Engineer: The target is an acylphosphatase from Bacteroidota.

Target sequence: MKKCVMIIIEGKVQGVGFRYSALKKANEMGIKGFVRNKEDGSVYLEIEGEPELIEQFTEWCWRGPSWALVEKVNCQTIPHANFTSFVIR

Starting minibinder: RSASRISLSEALAIFQDMVEEEIRAGNLESLEVVIREAFEDLESEYGLSPREVRERFIRYLEKLRRKYAGSPSIQRVIRRAIRVVRAR

Analyst: All structures and binding outcomes here are computer predictions, not measurements.

Engineer: The first trial makes M18I and E37T. Binder Met18 rests against target Gly17 and Tyr20, while binder Glu37 forms a salt bridge with target Arg19 and hydrogen bonds to the backbone of Arg19 and Tyr20. What happens to the favourability of binding?

Analyst: It is predicted to go down, so the starting design stays. The variant has no reliable placement on the target. Losing the acid may matter, but the two changes aren't separated.

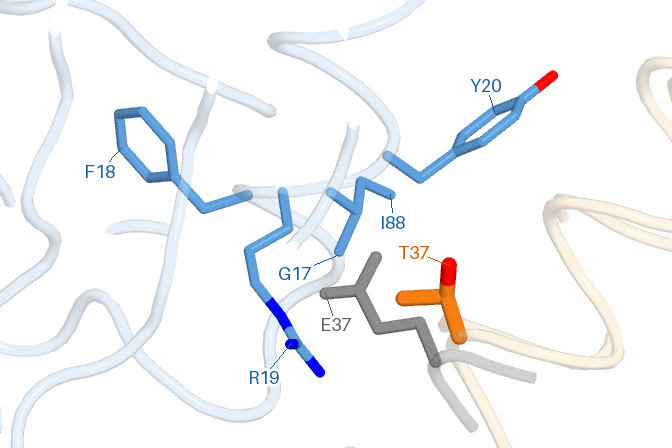
E37T beside target Arg19 and Tyr20, with the old side chain gray, the new one orange and target residues blue. In every panel, a dashed line is a polar contact in that particular model; some don't hold up in repeat predictions, and the text doesn't count them.

Engineer: Binder Glu22 hydrogen bonds to target Tyr20 and pairs with target Lys24. Does E22Q retain less affinity than the starting design?

Analyst: No, predicted affinity is about the same, and the change isn't kept. Gln22 only grazes Tyr20 and loses the salt bridge, but binder Ser30 now meets that ring, which may compensate.

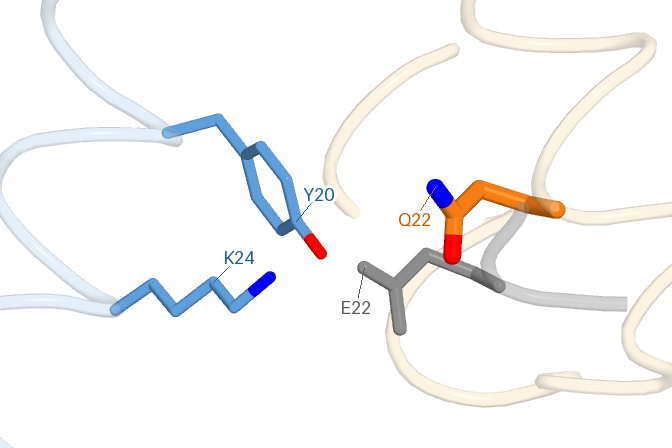
E22Q with target Tyr20 and Lys24.

Engineer: Binder Asp41, in the second helix, pairs with target Arg19 and hydrogen bonds to target Asn37. Which binds more tightly, D41E or the starting design?

Analyst: D41E is predicted to, and becomes the best design so far. Glu41 keeps the salt bridge, lies against Arg19 and hydrogen bonds to the backbone of target Gly15. Its extra methylene probably supplies the reach, though a few packing contacts elsewhere are lost.

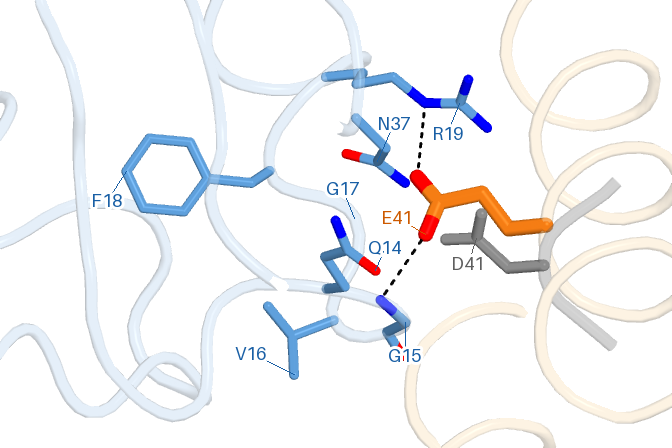
D41E among target Gly15, Arg19 and Asn37.

Engineer: Binder Val34 sits against target Tyr20, and binder Glu45 against target Gln14. Is V34E with E45D bad news for binding?

Analyst: Yes, predicted binding suffers badly, and no dependable pose emerges. A charge may be unwelcome in a nonpolar contact with the ring, though shortening residue 45 could also contribute.

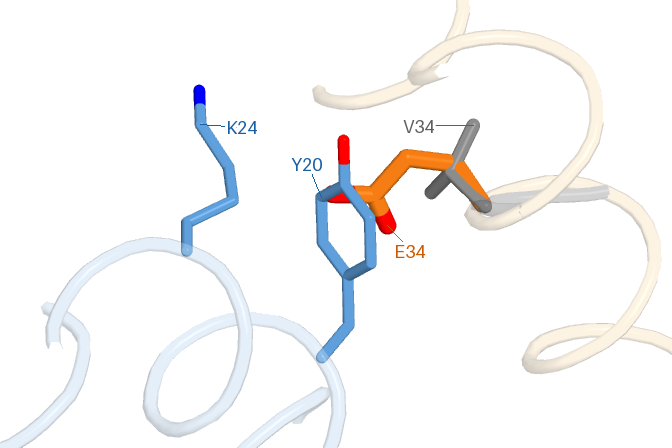
V34E near target Tyr20 and Lys24, overlaid on the earlier design's pose.

Engineer: Binder Met18 now touches target Gly17, and binder Glu37 contacts target Arg19, Tyr20 and Ile88. Do M18W and E37W together leave binding intact?

Analyst: No, they are expected to impair it severely. The new contacts are uncertain, but two bulky rings might crowd the interface, and tryptophan cannot replace the salt bridge to Arg19.

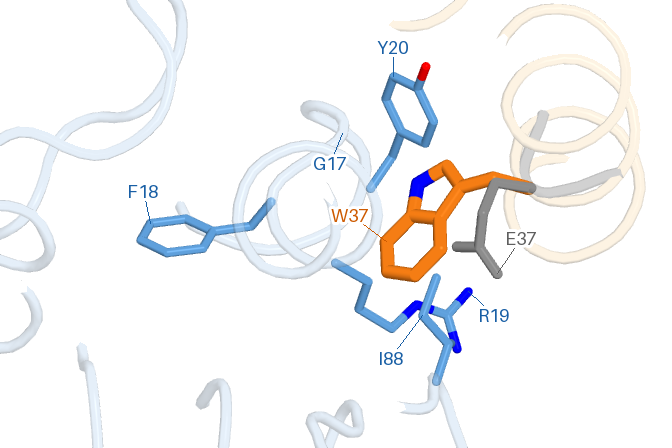
E37W superimposed on the earlier pose, with target Arg19, Tyr20 and Ile88.

Engineer: Next come E41N and E45L. Binder Glu41 engages target Gly15 and Arg19, and binder Glu45 touches target Gln14. How does the favourability of binding respond?

Analyst: It drops sharply in the prediction, with no trustworthy bound arrangement. Asparagine lacks both the reach and the charge of Glu41, a plausible cause, although the leucine may share the blame.

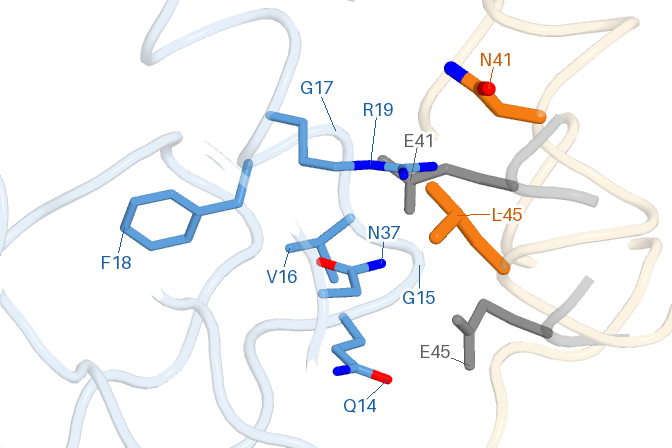
E41N and E45L laid onto the earlier pose, near target Gln14, Gly15 and Arg19.

Engineer: In the binder's first helix, Ala11 just brushes target Gly15, and Ile14 nestles against target Val16 and Trp67. Does A11N with I14V retain less affinity than the best design so far?

Analyst: No, computed affinity is much the same, and neither change is carried forward. Asn11 hydrogen bonds to the Gly15 backbone, and Val14 keeps both hydrophobic partners. Binder Glu37 loses its salt bridge to target Arg19, so gains and losses may cancel.

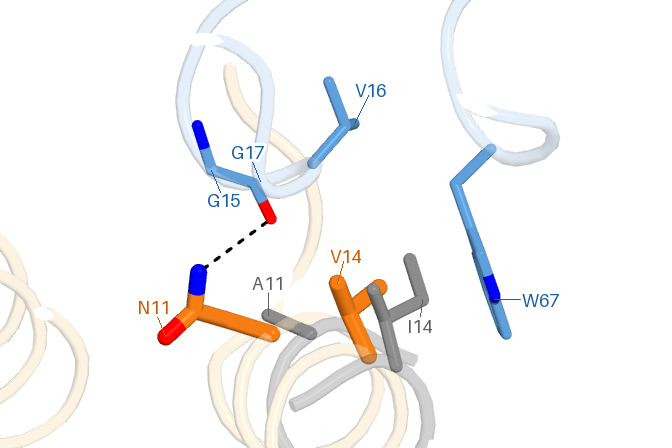
A11N and I14V with target Gly15, Val16 and Trp67.

Engineer: E22M replaces the binder glutamate that bonds with target Tyr20 and Lys24. Which holds the target more tightly, this variant or the best design so far?

Analyst: The best design so far, by a wide predicted margin. The variant can't be placed with confidence. Since glutamine is tolerated in the starting design, losing polarity may matter more here than losing charge.

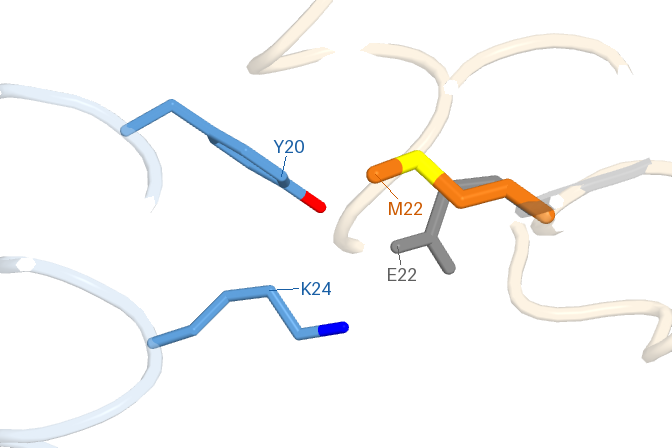
E22M overlaid on the earlier pose, beside target Tyr20 and Lys24.

Engineer: Binder Glu40 now only skims target Arg19. Frankly, is E40R bad news?

Analyst: Yes, modelled binding suffers greatly, and the pose is unresolved. So slight a contact doesn't explain that. Possibly the added positive charge repels Arg19 or competes for the binder's neighbouring acids.

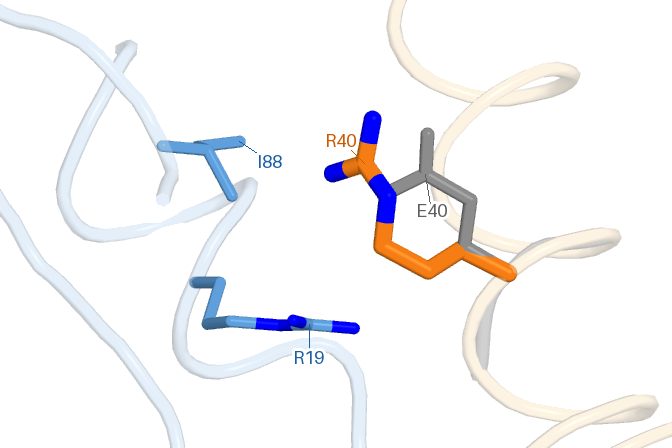
E40R on the earlier pose, with target Arg19 and Ile88.

Engineer: Binder Glu37 pairs with target Arg19, while binder Tyr46 hardly reaches target Gly15. Does binding survive E37R with Y46V?

Analyst: No, it is predicted to be heavily impaired, with no credible pose. I suspect the charge reversal beside Arg19, but this pair alone can't establish that.

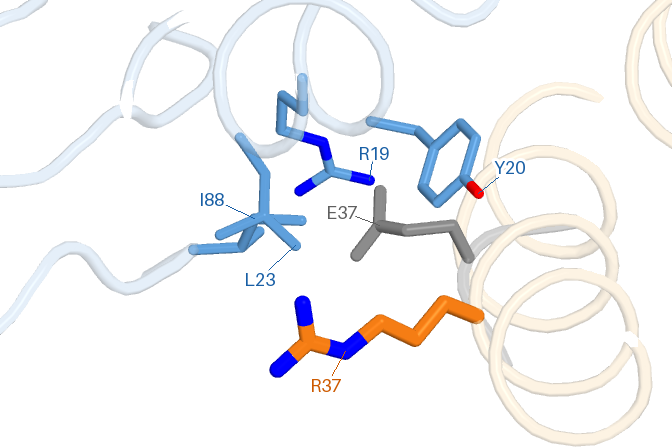
E37R from the double variant, laid onto the earlier pose near target Arg19, Tyr20 and Leu23.

Engineer: Take E37R alone, then, replacing that same partner of target Arg19. How is the favourability of binding affected?

Analyst: It falls steeply in the prediction, again without a settled pose. The reversal is enough by itself, probably because it turns attraction to Arg19 into repulsion. The effect of Y46V remains unknown.

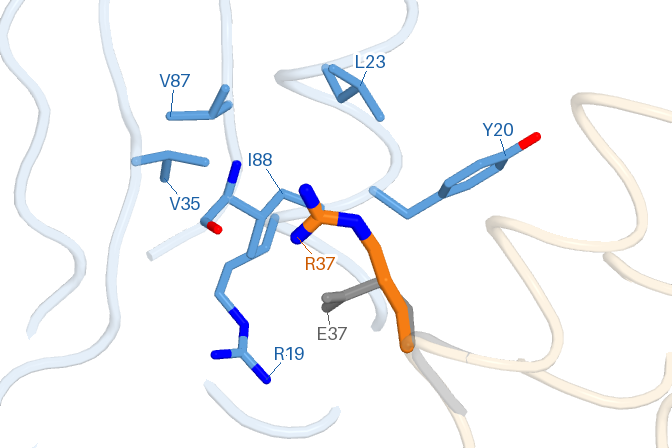
E37R alone on the earlier pose, with target Arg19, Tyr20 and Ile88.

Engineer: Binder Val34 leans on target Tyr20, and binder Glu41 links target Gly15 and Arg19. Does V34A with E41D retain less affinity than the best design so far?

Analyst: Yes, it is predicted to retain less, and its contacts are uncertain. E41D undoes the earlier gain in reach, and alanine probably offers the ring less surface.

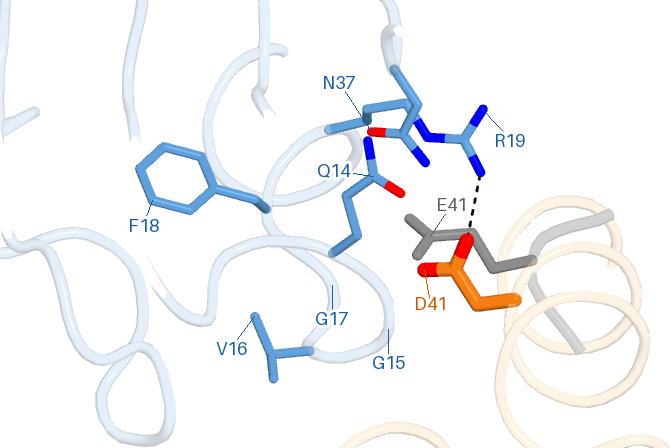
E41D near target Gly15, Arg19 and Asn37.

Engineer: E22A trims away the binder side chain that bonds with target Tyr20 and Lys24. Which binds more tightly, the variant or the best design so far?

Analyst: The best design so far is predicted to bind far more tightly, and the variant finds no convincing pose. With alanine and methionine both costly and glutamine tolerated, this position seems to want a long polar side chain.

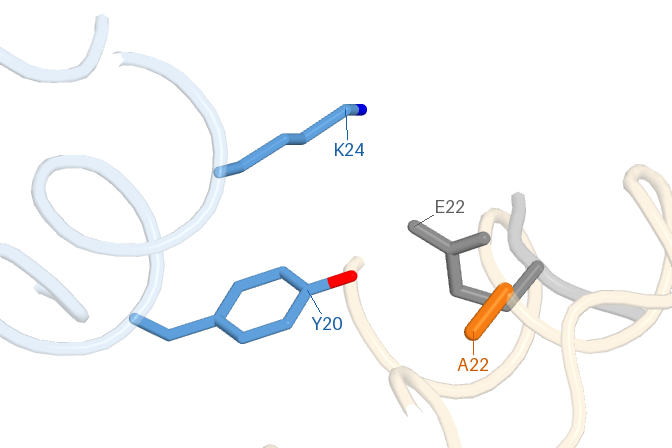
E22A beside target Tyr20 and Lys24.

Engineer: Binder Ile6, in a loop, touches target Val16, and binder Met18 touches target Gly17. Is I6Y with M18F bad news for binding?

Analyst: No, good news: predicted binding rises greatly, making this the best design so far. Tyr6 spreads across target Lys12, Val16 and Trp67 and hydrogen bonds to the Trp67 backbone. Binder Phe18 meets target Tyr20. The rings probably cover more of the target, though this trial can't divide the credit.

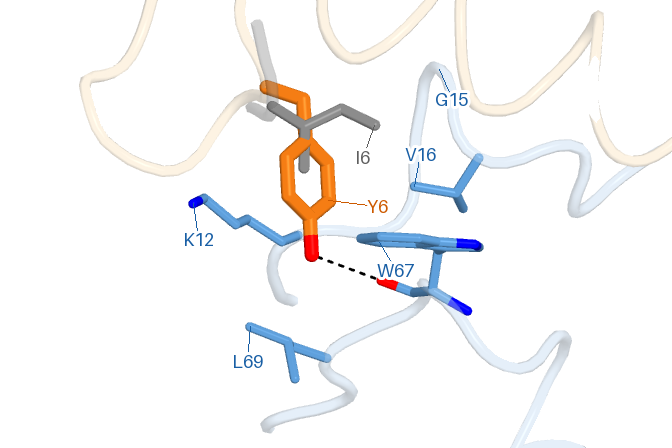
I6Y with target Lys12, Val16 and Trp67.

Engineer: Binder Glu37 still pairs with target Arg19 and lies against target Tyr20 and Ile88. Does E37Q leave binding intact?

Analyst: No, it weakens predicted binding. Gln37 keeps the Ile88 contact, but loses Tyr20 and trades the salt bridge for a hydrogen bond. The two side chains are nearly the same size, which points to the value of the charge.

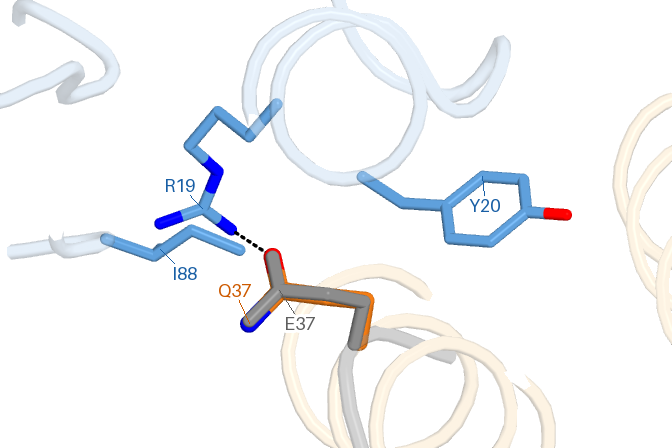
E37Q among target Arg19, Tyr20 and Ile88.

Engineer: Y6M replaces the binder tyrosine spanning target Lys12, Val16 and Trp67. What does that do to the favourability of binding?

Analyst: It goes down a long way in the prediction. Met6 keeps only Val16, and the backbone hydrogen bond disappears. That suggests the tyrosine supplies a substantial part of the earlier gain, through reach and bonding that methionine can't match.

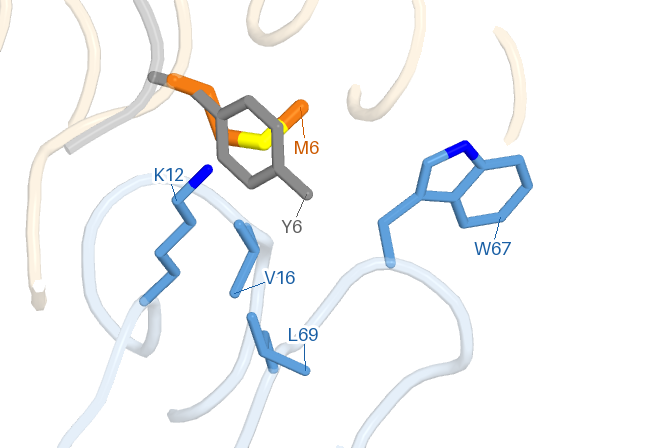
Y6M next to target Lys12, Val16 and Trp67.

Engineer: Binder Ser30 lightly brushes target Tyr20 and Lys24, and binder Glu37 contacts target Arg19, Tyr20 and Ile88. Does S30L with E37D retain less affinity than the best design so far?

Analyst: No, it is predicted to hold more, and both changes are kept. Leu30 lies against Lys24, which gains a salt bridge from binder Glu21. Asp37 preserves the glutamate's contacts and adds a hydrogen bond to the Tyr20 backbone. The added packing, a better fit of the shorter acid, or both could be responsible.

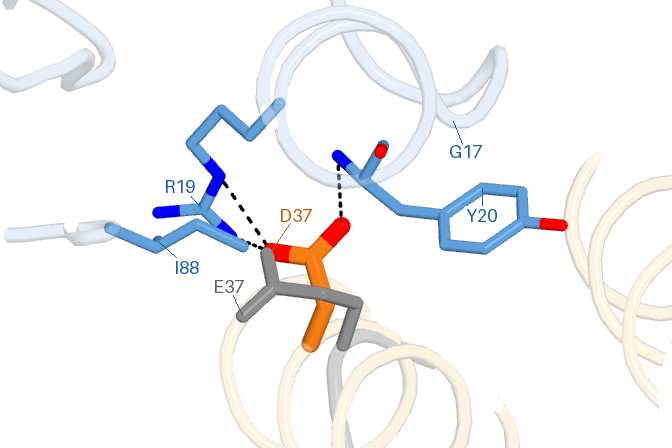
E37D with target Arg19, Tyr20 and Ile88.

Engineer: Binder Ile14 contacts target Val16 and Trp67, while binder Glu41 bonds with target Gly15, Arg19 and Asn37. Do I14M and E41D leave binding intact?

Analyst: No, computed binding is much weaker, so both are dropped. Met14 touches only Trp67. Asp41 keeps the salt bridge but loses the hydrogen bonds to Gly15 and Asn37. That fits a need for reach at position 41, though losing Val16 may also count.

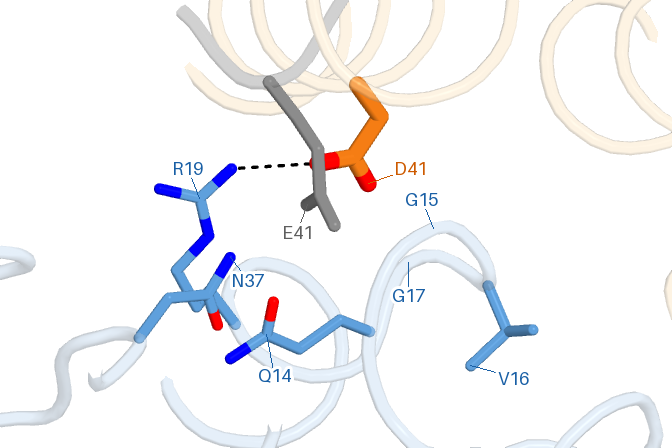
E41D alongside target Gly15, Arg19 and Asn37.

Engineer: Which design comes out best overall?

Analyst: The one carrying I6Y, M18F, S30L, E37D and D41E. It is predicted to bind far better than the start, and its interface is modelled with confidence.

Final sequence: RSASRYSLSEALAIFQDFVEEEIRAGNLELLEVVIRDAFEELESEYGLSPREVRERFIRYLEKLRRKYAGSPSIQRVIRRAIRVVRAR

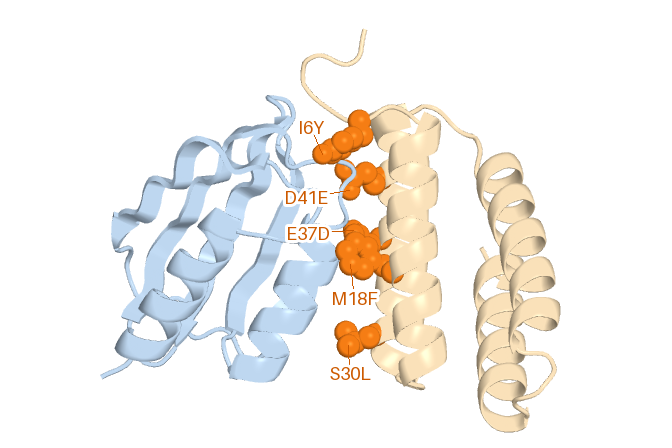
The final complex, with the target pale blue, the binder pale orange and side chains that differ from the start as orange spheres.

Engineer: So what does this target want from a binder?

Analyst: The predictions favor two acids around target Arg19 that also hydrogen bond to the nearby backbone. Binder position 41 does better with glutamate's length, while 37 accepts either acid, with aspartate in the best design.

Around target Val16 and Trp67, they favor tyrosine at binder position 6 and a branched hydrophobic residue at 14. Binder Phe15 and Phe18 cover target Gly15 and Gly17, where the absence of side chains lets rings come close. Target Tyr20, Leu23 and Lys24 are met by nonpolar binder residues at 30, 33 and 34, flanked by an acid at 21 and a long polar residue at 22. Several of these preferences rest only on paired changes or modelled contacts.

The predictions argue against positive charge at binder positions 37 and 40, a neutral residue at 37, a shorter acid at 41, a nonpolar residue at 22, and giving up the tyrosine at 6.